The target is a DUF3037 domain-containing protein from Burkholderiales, possibly just one domain of it. The binder is a 125-residue nanobody.

Target sequence: MTALPESSLRYDYAIVRVVPRVERGEFMNVGVIVLCGPANFLACSFEYNRDRLRALDPQLDMDMLDNSLNAFRSACVKGDNSNSRSLRNVFDFLVATRSAVLQVSPVHSGFSRQIDTVVESLMARFVRLP

Starting nanobody: EVQLVESGGGLVQPGGSLRLSCAASGFTVKYYIMAWFRQAPGKEREGVSGIFSGAGTTYYADSVKGRFTISSDNAKNTVYLQMNSLRPEDTAVYYCARSNYGRLRLLLSSYFDYWGKGTLVTVSS

Predicted complex (target, then binder):
């Protein structure tokens, strides 16, 4: 069992998914959202390959997808810059997202000594093709 | 192809003003965090200001607050940096950059995926 590094902060994260047809249960990871309360940190990032998404569903409405991701990003940015809402409440609201095209994975946890590297690390691991 | 083209740099006296422009193509600026960075000779690149016009939010480094203003014209797909009350320490190459990262106040260069070639601003007597 690997010992945890000193000064590590626990963070919560979830993966944001495009689900073109809910009834088929097929999806592609397109982003992450990360919360670290002790570091006062809430962030998200999105990236997708248009050709992969068209292969998954040729009729996927890309404008609807872009609008949905922009709305998600906007809420995250406003939450990160708001003085009247807890970051936990914003995170919990966003991870409950269920829309025509987006779903969010179950929440997971990790530890990091450098919270500002976590979004990129998760994007590389779960979203970008190797 | 994503491209960012900066313009508006030049030589200006202390106390003067310049307006930088960043013309973007290949994507729509209002859906991304756009930022200005600068790099002075011998120094690391540093974040100056950022904007997410989709949410109407802006960020400024402490060293430029009250002097610099970031804005966007989404119809022209262009981001601006109005720089007033310029000082010799503002001398640097200024870069426009794009991020799909959802945290405006975290202007670390590693989070920006596309960069312009930069425009030189020189502030001297």

The site combines strand residues Asn40 to Glu47 with helical regions around Arg73, Val77 and Asp116. Numbering is sequential along each chain, rather than by an antibody scheme. All structures and outcomes here are computed, not measured. Each trial replaces nanobody residues in the baseline, the best design so far.

## Trial 1: Leu108→Ser

Leu108, in CDR3, only grazes the target's Asp116. With serine, predicted affinity decreases. No reliable binding pose emerges; leucine may support the loop's shape, since so marginal a contact explains little.

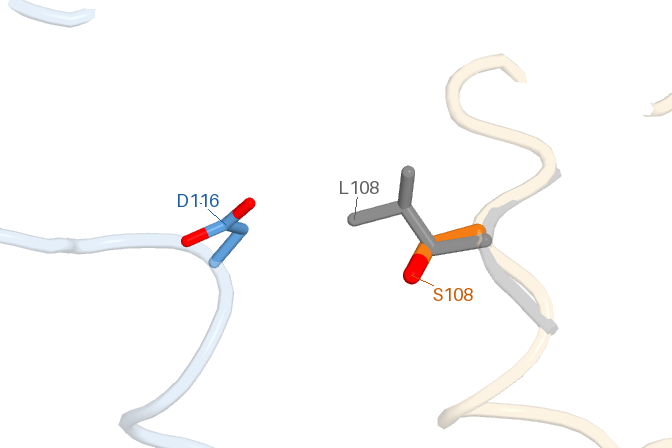
Leu108→Ser overlaid on the baseline pose near Asp116, with the old side chain gray, the new one orange and target residues blue. Dashes in these pictures mark polar contacts in a single prediction; only those that persist from model to model count as bonds in the text.

## Trial 2: Phe52→Trp and Tyr111→Phe

Phe52 in CDR2 rests against the target's Arg73, Ser74 and Val77, and Tyr111 in CDR3 against its Asp116. The predicted effect is strongly negative, with no dependable pose. Tryptophan may be too bulky for the helix face, though this pair alone cannot show that.

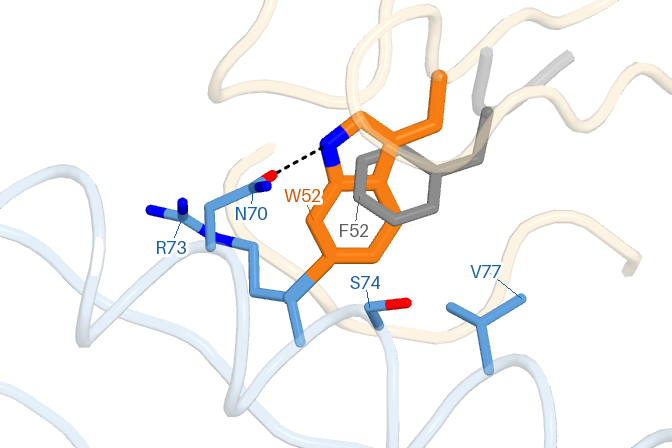
Phe52→Trp with target residues Asn70, Arg73, Ser74 and Val77.

## Trial 3: Tyr31→Gln and Leu106→Arg

Tyr31 in CDR1 lies against the target's Asn70 and hydrogen-bonds to its Arg73 through the backbone; Leu106 in CDR3 has no stable contact. Predicted affinity increases, and both replacements enter the baseline.

Gln31 keeps only the backbone bond. Arg106 forms a salt bridge with the target's Asp116, to which Tyr111 now hydrogen-bonds. The charge pairing plausibly helps, but neither replacement is tested alone.

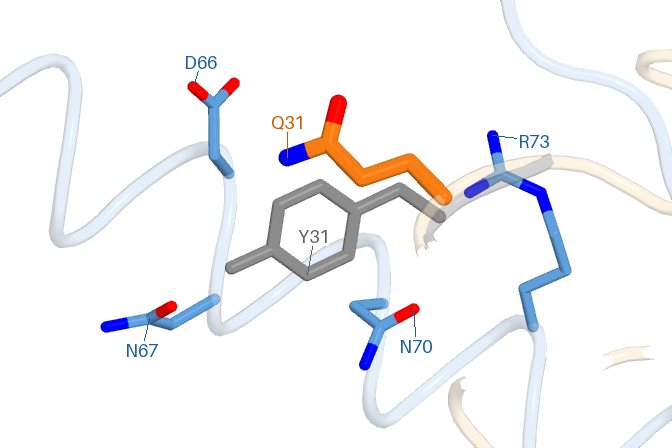
Tyr31→Gln with target residues Asp66, Asn67, Asn70 and Arg73.

## Trial 4: Arg105→Asp

Arg105 in CDR3 forms a salt bridge with the target's Asp80 and hydrogen-bonds to the backbone of Asn40 and Asp80. Aspartate is predicted to destabilize the complex greatly. It bonds to the target's Asn81 instead, and neighboring Arg103 also loses its salt bridge to Asp80. An acid facing another acid probably repels.

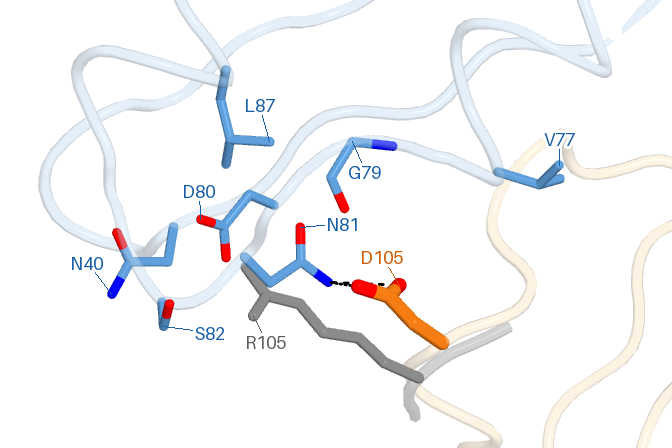
Arg105→Asp with target residues Asn40, Asp80 and Asn81.

## Trial 5: Leu104→Tyr

Leu104 in CDR3 makes a hydrophobic contact with the target's Val77. Predicted affinity decreases sharply with tyrosine. The complex cannot be modelled with confidence, perhaps because the rigid ring does not fit leucine's space.

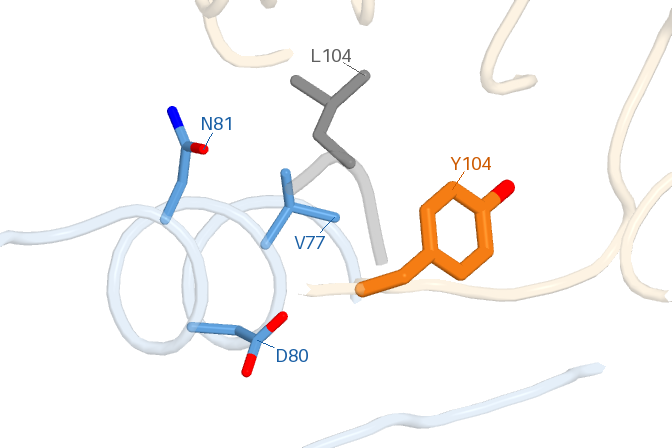
Leu104→Tyr overlaid on the baseline pose near target residues Val77, Asp80 and Asn81.

## Trial 6: Ala55→Val

Ala55 in CDR2 sits against the target's Ser74 and Lys78. Predicted affinity is essentially unchanged, so alanine stays. Valine touches only Ser74, while some CDR3 contacts shift. A little extra bulk seems tolerated but unrewarded.

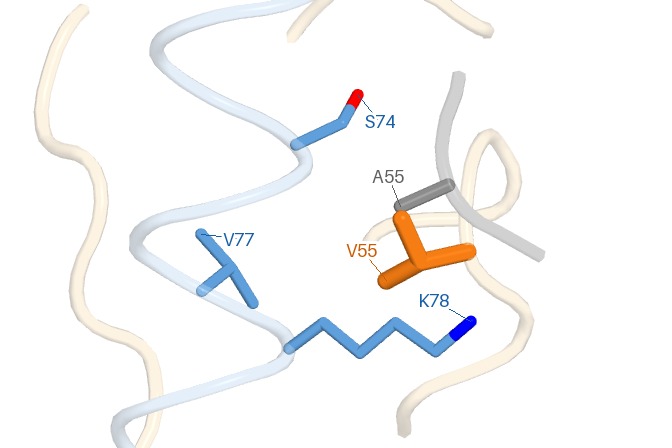
Ala55→Val with target residues Ser74, Val77 and Lys78.

## Trial 7: Ala55→Trp

The same alanine, beside the target's Ser74 and Lys78, becomes a large aromatic residue. The predicted effect is strongly negative. Tryptophan touches Lys78 but not Ser74, and Tyr101 loses contact with the target's Ala43. The ring probably disturbs how the nanobody seats on the helix.

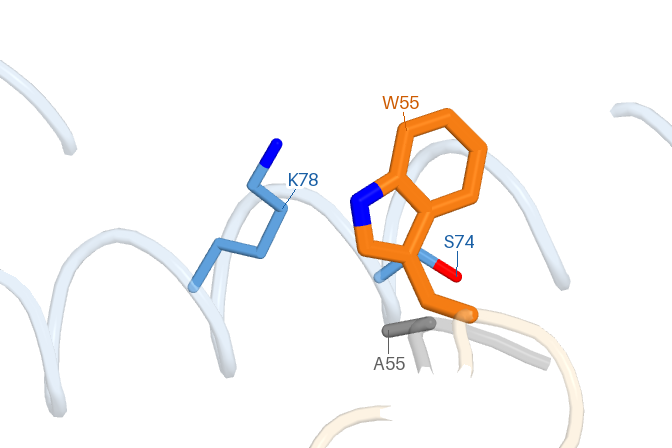
Ala55→Trp with target residues Ser74 and Lys78.

## Trial 8: Thr58→Ile and Arg103→Pro

Thr58 in CDR2 brushes the target's Asn81. Arg103 in CDR3 touches its Phe41, bonds to the Asn40 backbone and pairs with Asp80. Together, the replacements are predicted to destabilize the complex. Ile58 has no lasting contact, and Pro103 meets only the target's Ala43. Proline may constrain the loop unfavorably, but either change could be responsible.

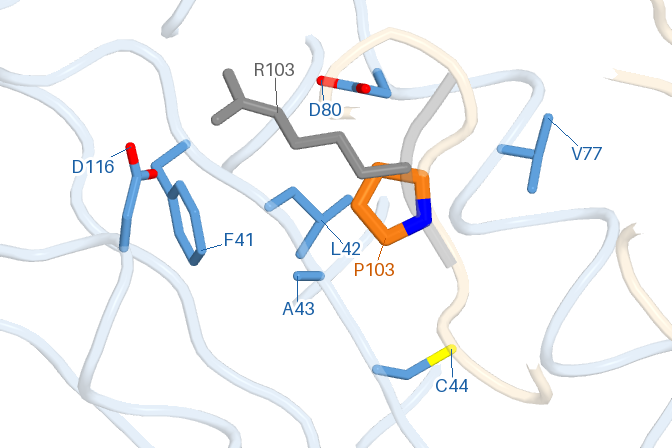
Arg103→Pro with target residues Phe41, Ala43 and Asp80.

## Trial 9: Gly102→Ala and Arg103→Asn

Gly102 in CDR3 shares a backbone hydrogen bond with the target's Cys44, while Arg103 engages Asn40, Phe41 and Asp80. Predicted affinity decreases. Ala102 keeps the bond and touches the target's Arg73; Asn103 bonds to the Leu42 backbone and touches Ala43. The added methyl may crowd the loop, or asparagine may suit this nonpolar patch poorly.

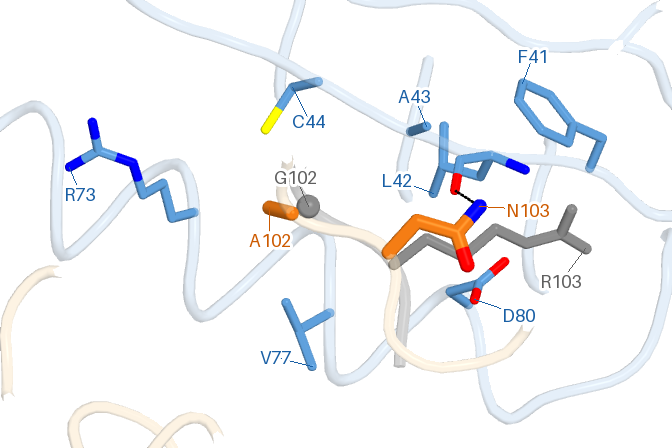
Gly102→Ala and Arg103→Asn with target residues Leu42, Ala43, Cys44 and Arg73.

## Trial 10: Tyr111→Phe

Tyr111 both rests on and hydrogen-bonds to the target's Asp116. The predicted effect is neutral, and the baseline keeps tyrosine. Phenylalanine preserves the packing without the bond, so the hydroxyl seems dispensable here. This points to Trp52 as the likelier problem in trial 2.

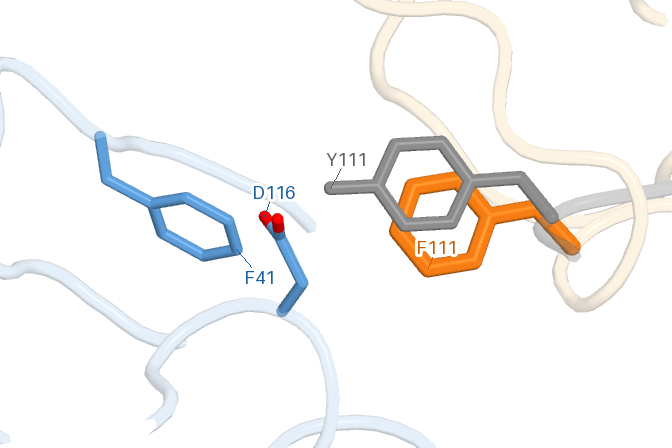
Tyr111→Phe with target residues Phe41 and Asp116.

## Trial 11: Arg105→Asn

Arg105 pairs with the target's Asp80 and reaches the backbone of both Asn40 and Asp80. With asparagine, predicted affinity decreases. Only the bond to the Asp80 backbone survives. The loss is smaller than with aspartate, suggesting a preference for positive over neutral, and neutral over negative.

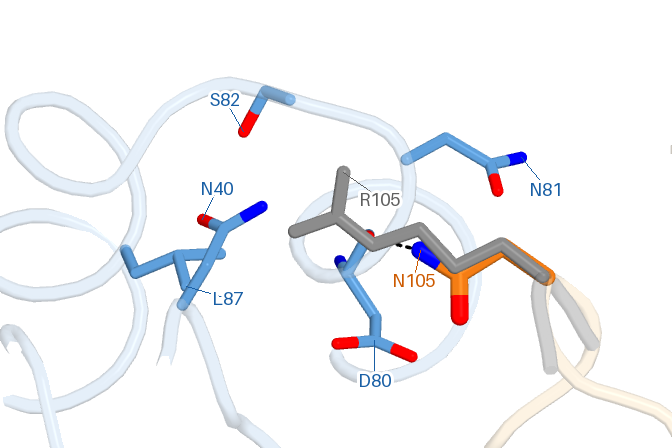
Arg105→Asn with target residues Asn40, Asp80 and Asn81.

## Trial 12: Arg103→Lys and Tyr111→Gln

Arg103 contacts the target's Asn40, Phe41 and Asp80, and Tyr111 its Asp116. The predicted effect is negative. Lys103 retains the salt bridge and adds contact with Ala43 but loses the Asn40 bond, while Gln111 hardly reaches Asp116. Losing the aromatic ring may be the cost, though it is not isolated.

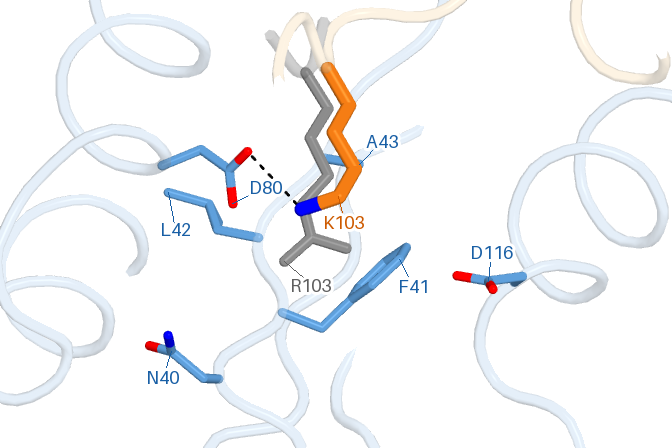
Arg103→Lys with target residues Asn40, Phe41, Ala43 and Asp80.

## Trial 13: Thr57→Val and Arg103→Val

Thr57 in CDR2 skims the target's Val77, Lys78 and Asn81; Arg103 again starts from Asn40, Phe41 and Asp80. The pair is predicted to stabilize the complex and is carried forward.

Val57 settles against the target's Val77 and Asn81, and Val103 against Ala43. Arg106 gains contact with its Phe41 and a bond to the Ala39 backbone, while Tyr111 loses its hydrogen bond. Better hydrophobic packing may be the cause. The credit cannot be divided, but the salt bridge from position 103 appears unnecessary.

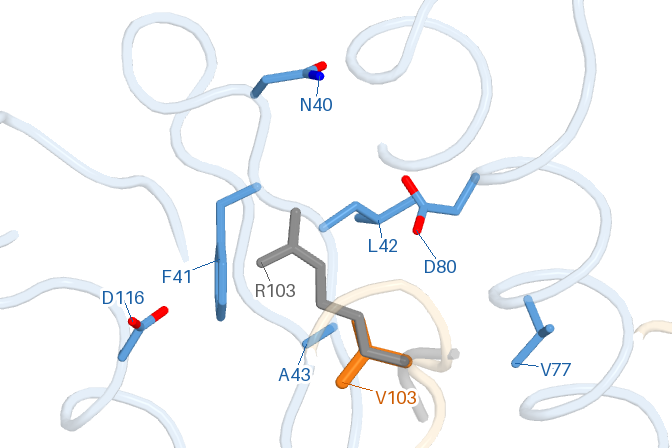
Arg103→Val with target residues Phe41, Ala43 and Asp80.

## Trial 14: Phe52→Leu

Phe52 spans the target's Arg73, Ser74 and Val77. Predicted affinity increases, and leucine joins the baseline. Leu52 touches only Val77, but Gln31 now hydrogen-bonds to the target's Asn70, Tyr32 meets Arg73 and Val57 reaches Lys78. The smaller side chain probably lets its neighbors approach the helix.

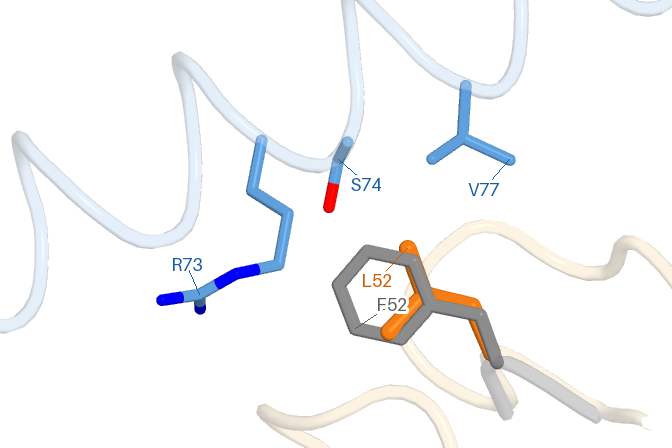
Phe52→Leu with target residues Arg73, Ser74 and Val77.

## Trial 15: Arg106→Asp and Leu108→Tyr

Arg106 engages the target's Ala39 and Phe41 and pairs with Asp116, which Leu108 now also lies against. Predicted affinity decreases steeply, and no trustworthy pose remains. Repulsion between the new aspartate and Asp116 is a likely cause, although tyrosine's bulk may contribute.

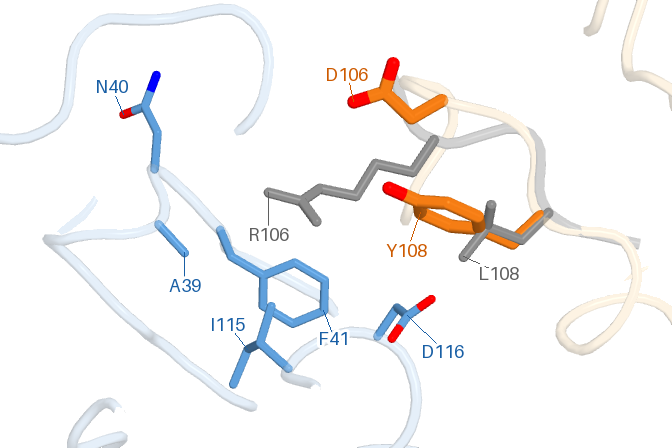
Arg106→Asp and Leu108→Tyr with target residues Ala39, Phe41 and Asp116.

## Trial 16: Gln31→Arg and Val103→Ile

Gln31 hydrogen-bonds to the target's Asn70 and Arg73, and Val103 touches its Ala43. Predicted affinity stays about level, so neither is kept. Arg31 trades the Asn70 bond for one to Asn67 and touches Asp66; Ile103 extends to Phe41. These added contacts bring no evident net benefit.

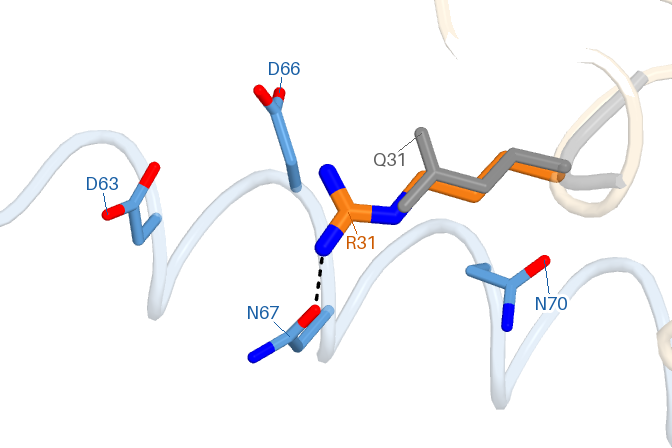
Gln31→Arg with target residues Asp66, Asn67 and Asn70.

## Trial 17: Tyr101→Phe and Tyr111→Phe

Tyr101 in CDR3 lies on the target's Ser45 and Val119, while Tyr111 touches Asp116 and now bonds to its backbone. Removing both hydroxyls is predicted to destabilize the complex greatly. Both rings keep their packing, but that bond disappears and Tyr32 leaves the target's Arg73. These changes hardly explain so large a loss. Trial 10 casts suspicion on position 101, though it used an earlier baseline.

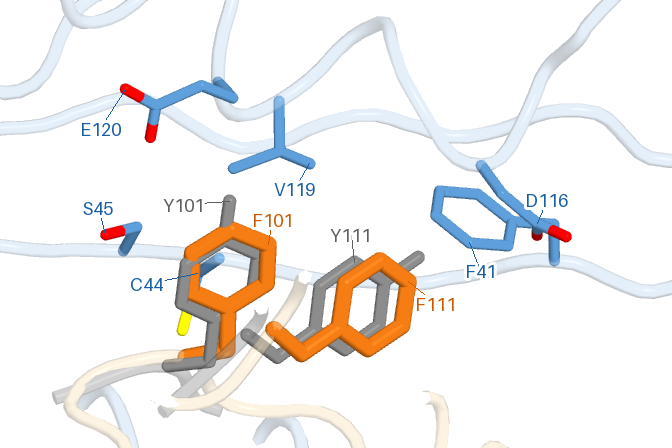
Tyr101→Phe and Tyr111→Phe with target residues Ser45, Asp116 and Val119.

## What the target wants

The best design, from trial 14, carries Tyr31→Gln, Phe52→Leu, Thr57→Val, Arg103→Val and Leu106→Arg. Its modelled interface is confident, and its predicted affinity is far above the starting nanobody's.

Final nanobody: EVQLVESGGGLVQPGGSLRLSCAASGFTVKQYIMAWFRQAPGKEREGVSGILSGAGVTYYADSVKGRFTISSDNAKNTVYLQMNSLRPEDTAVYYCARSNYGVLRRLLSSYFDYWGKGTLVTVSS

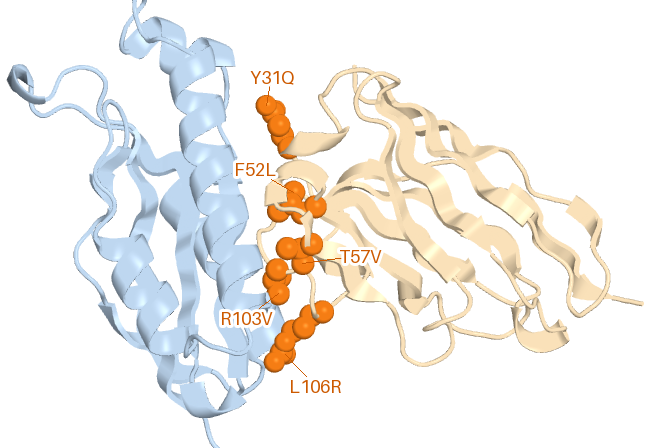
The final complex, with the target pale blue, the nanobody pale orange and side chains that differ from the start as orange spheres.

The predictions favor arginines at nanobody positions 105 and 106, facing the target's Asp80 and Asp116. Around its Val77, they favor moderate aliphatic side chains: Leu52, Val57 and Leu104, with a small residue at 55. Valine or isoleucine at 103 suits the target's Ala43.

Along the target's strand, the favored designs keep Asn100 and Gly102 bonded to the backbone of Phe46 and Cys44. They also keep Tyr101 over the target's Ser45 and Val119, and Leu108 and an aromatic residue at 111 beside its Asp116. Position 31 appears more permissive.

The predictions disfavor acids at 105 and probably 106, large rings at 55, 104 and probably 52, serine at 108, and removing the hydroxyls of Tyr101 and Tyr111 together.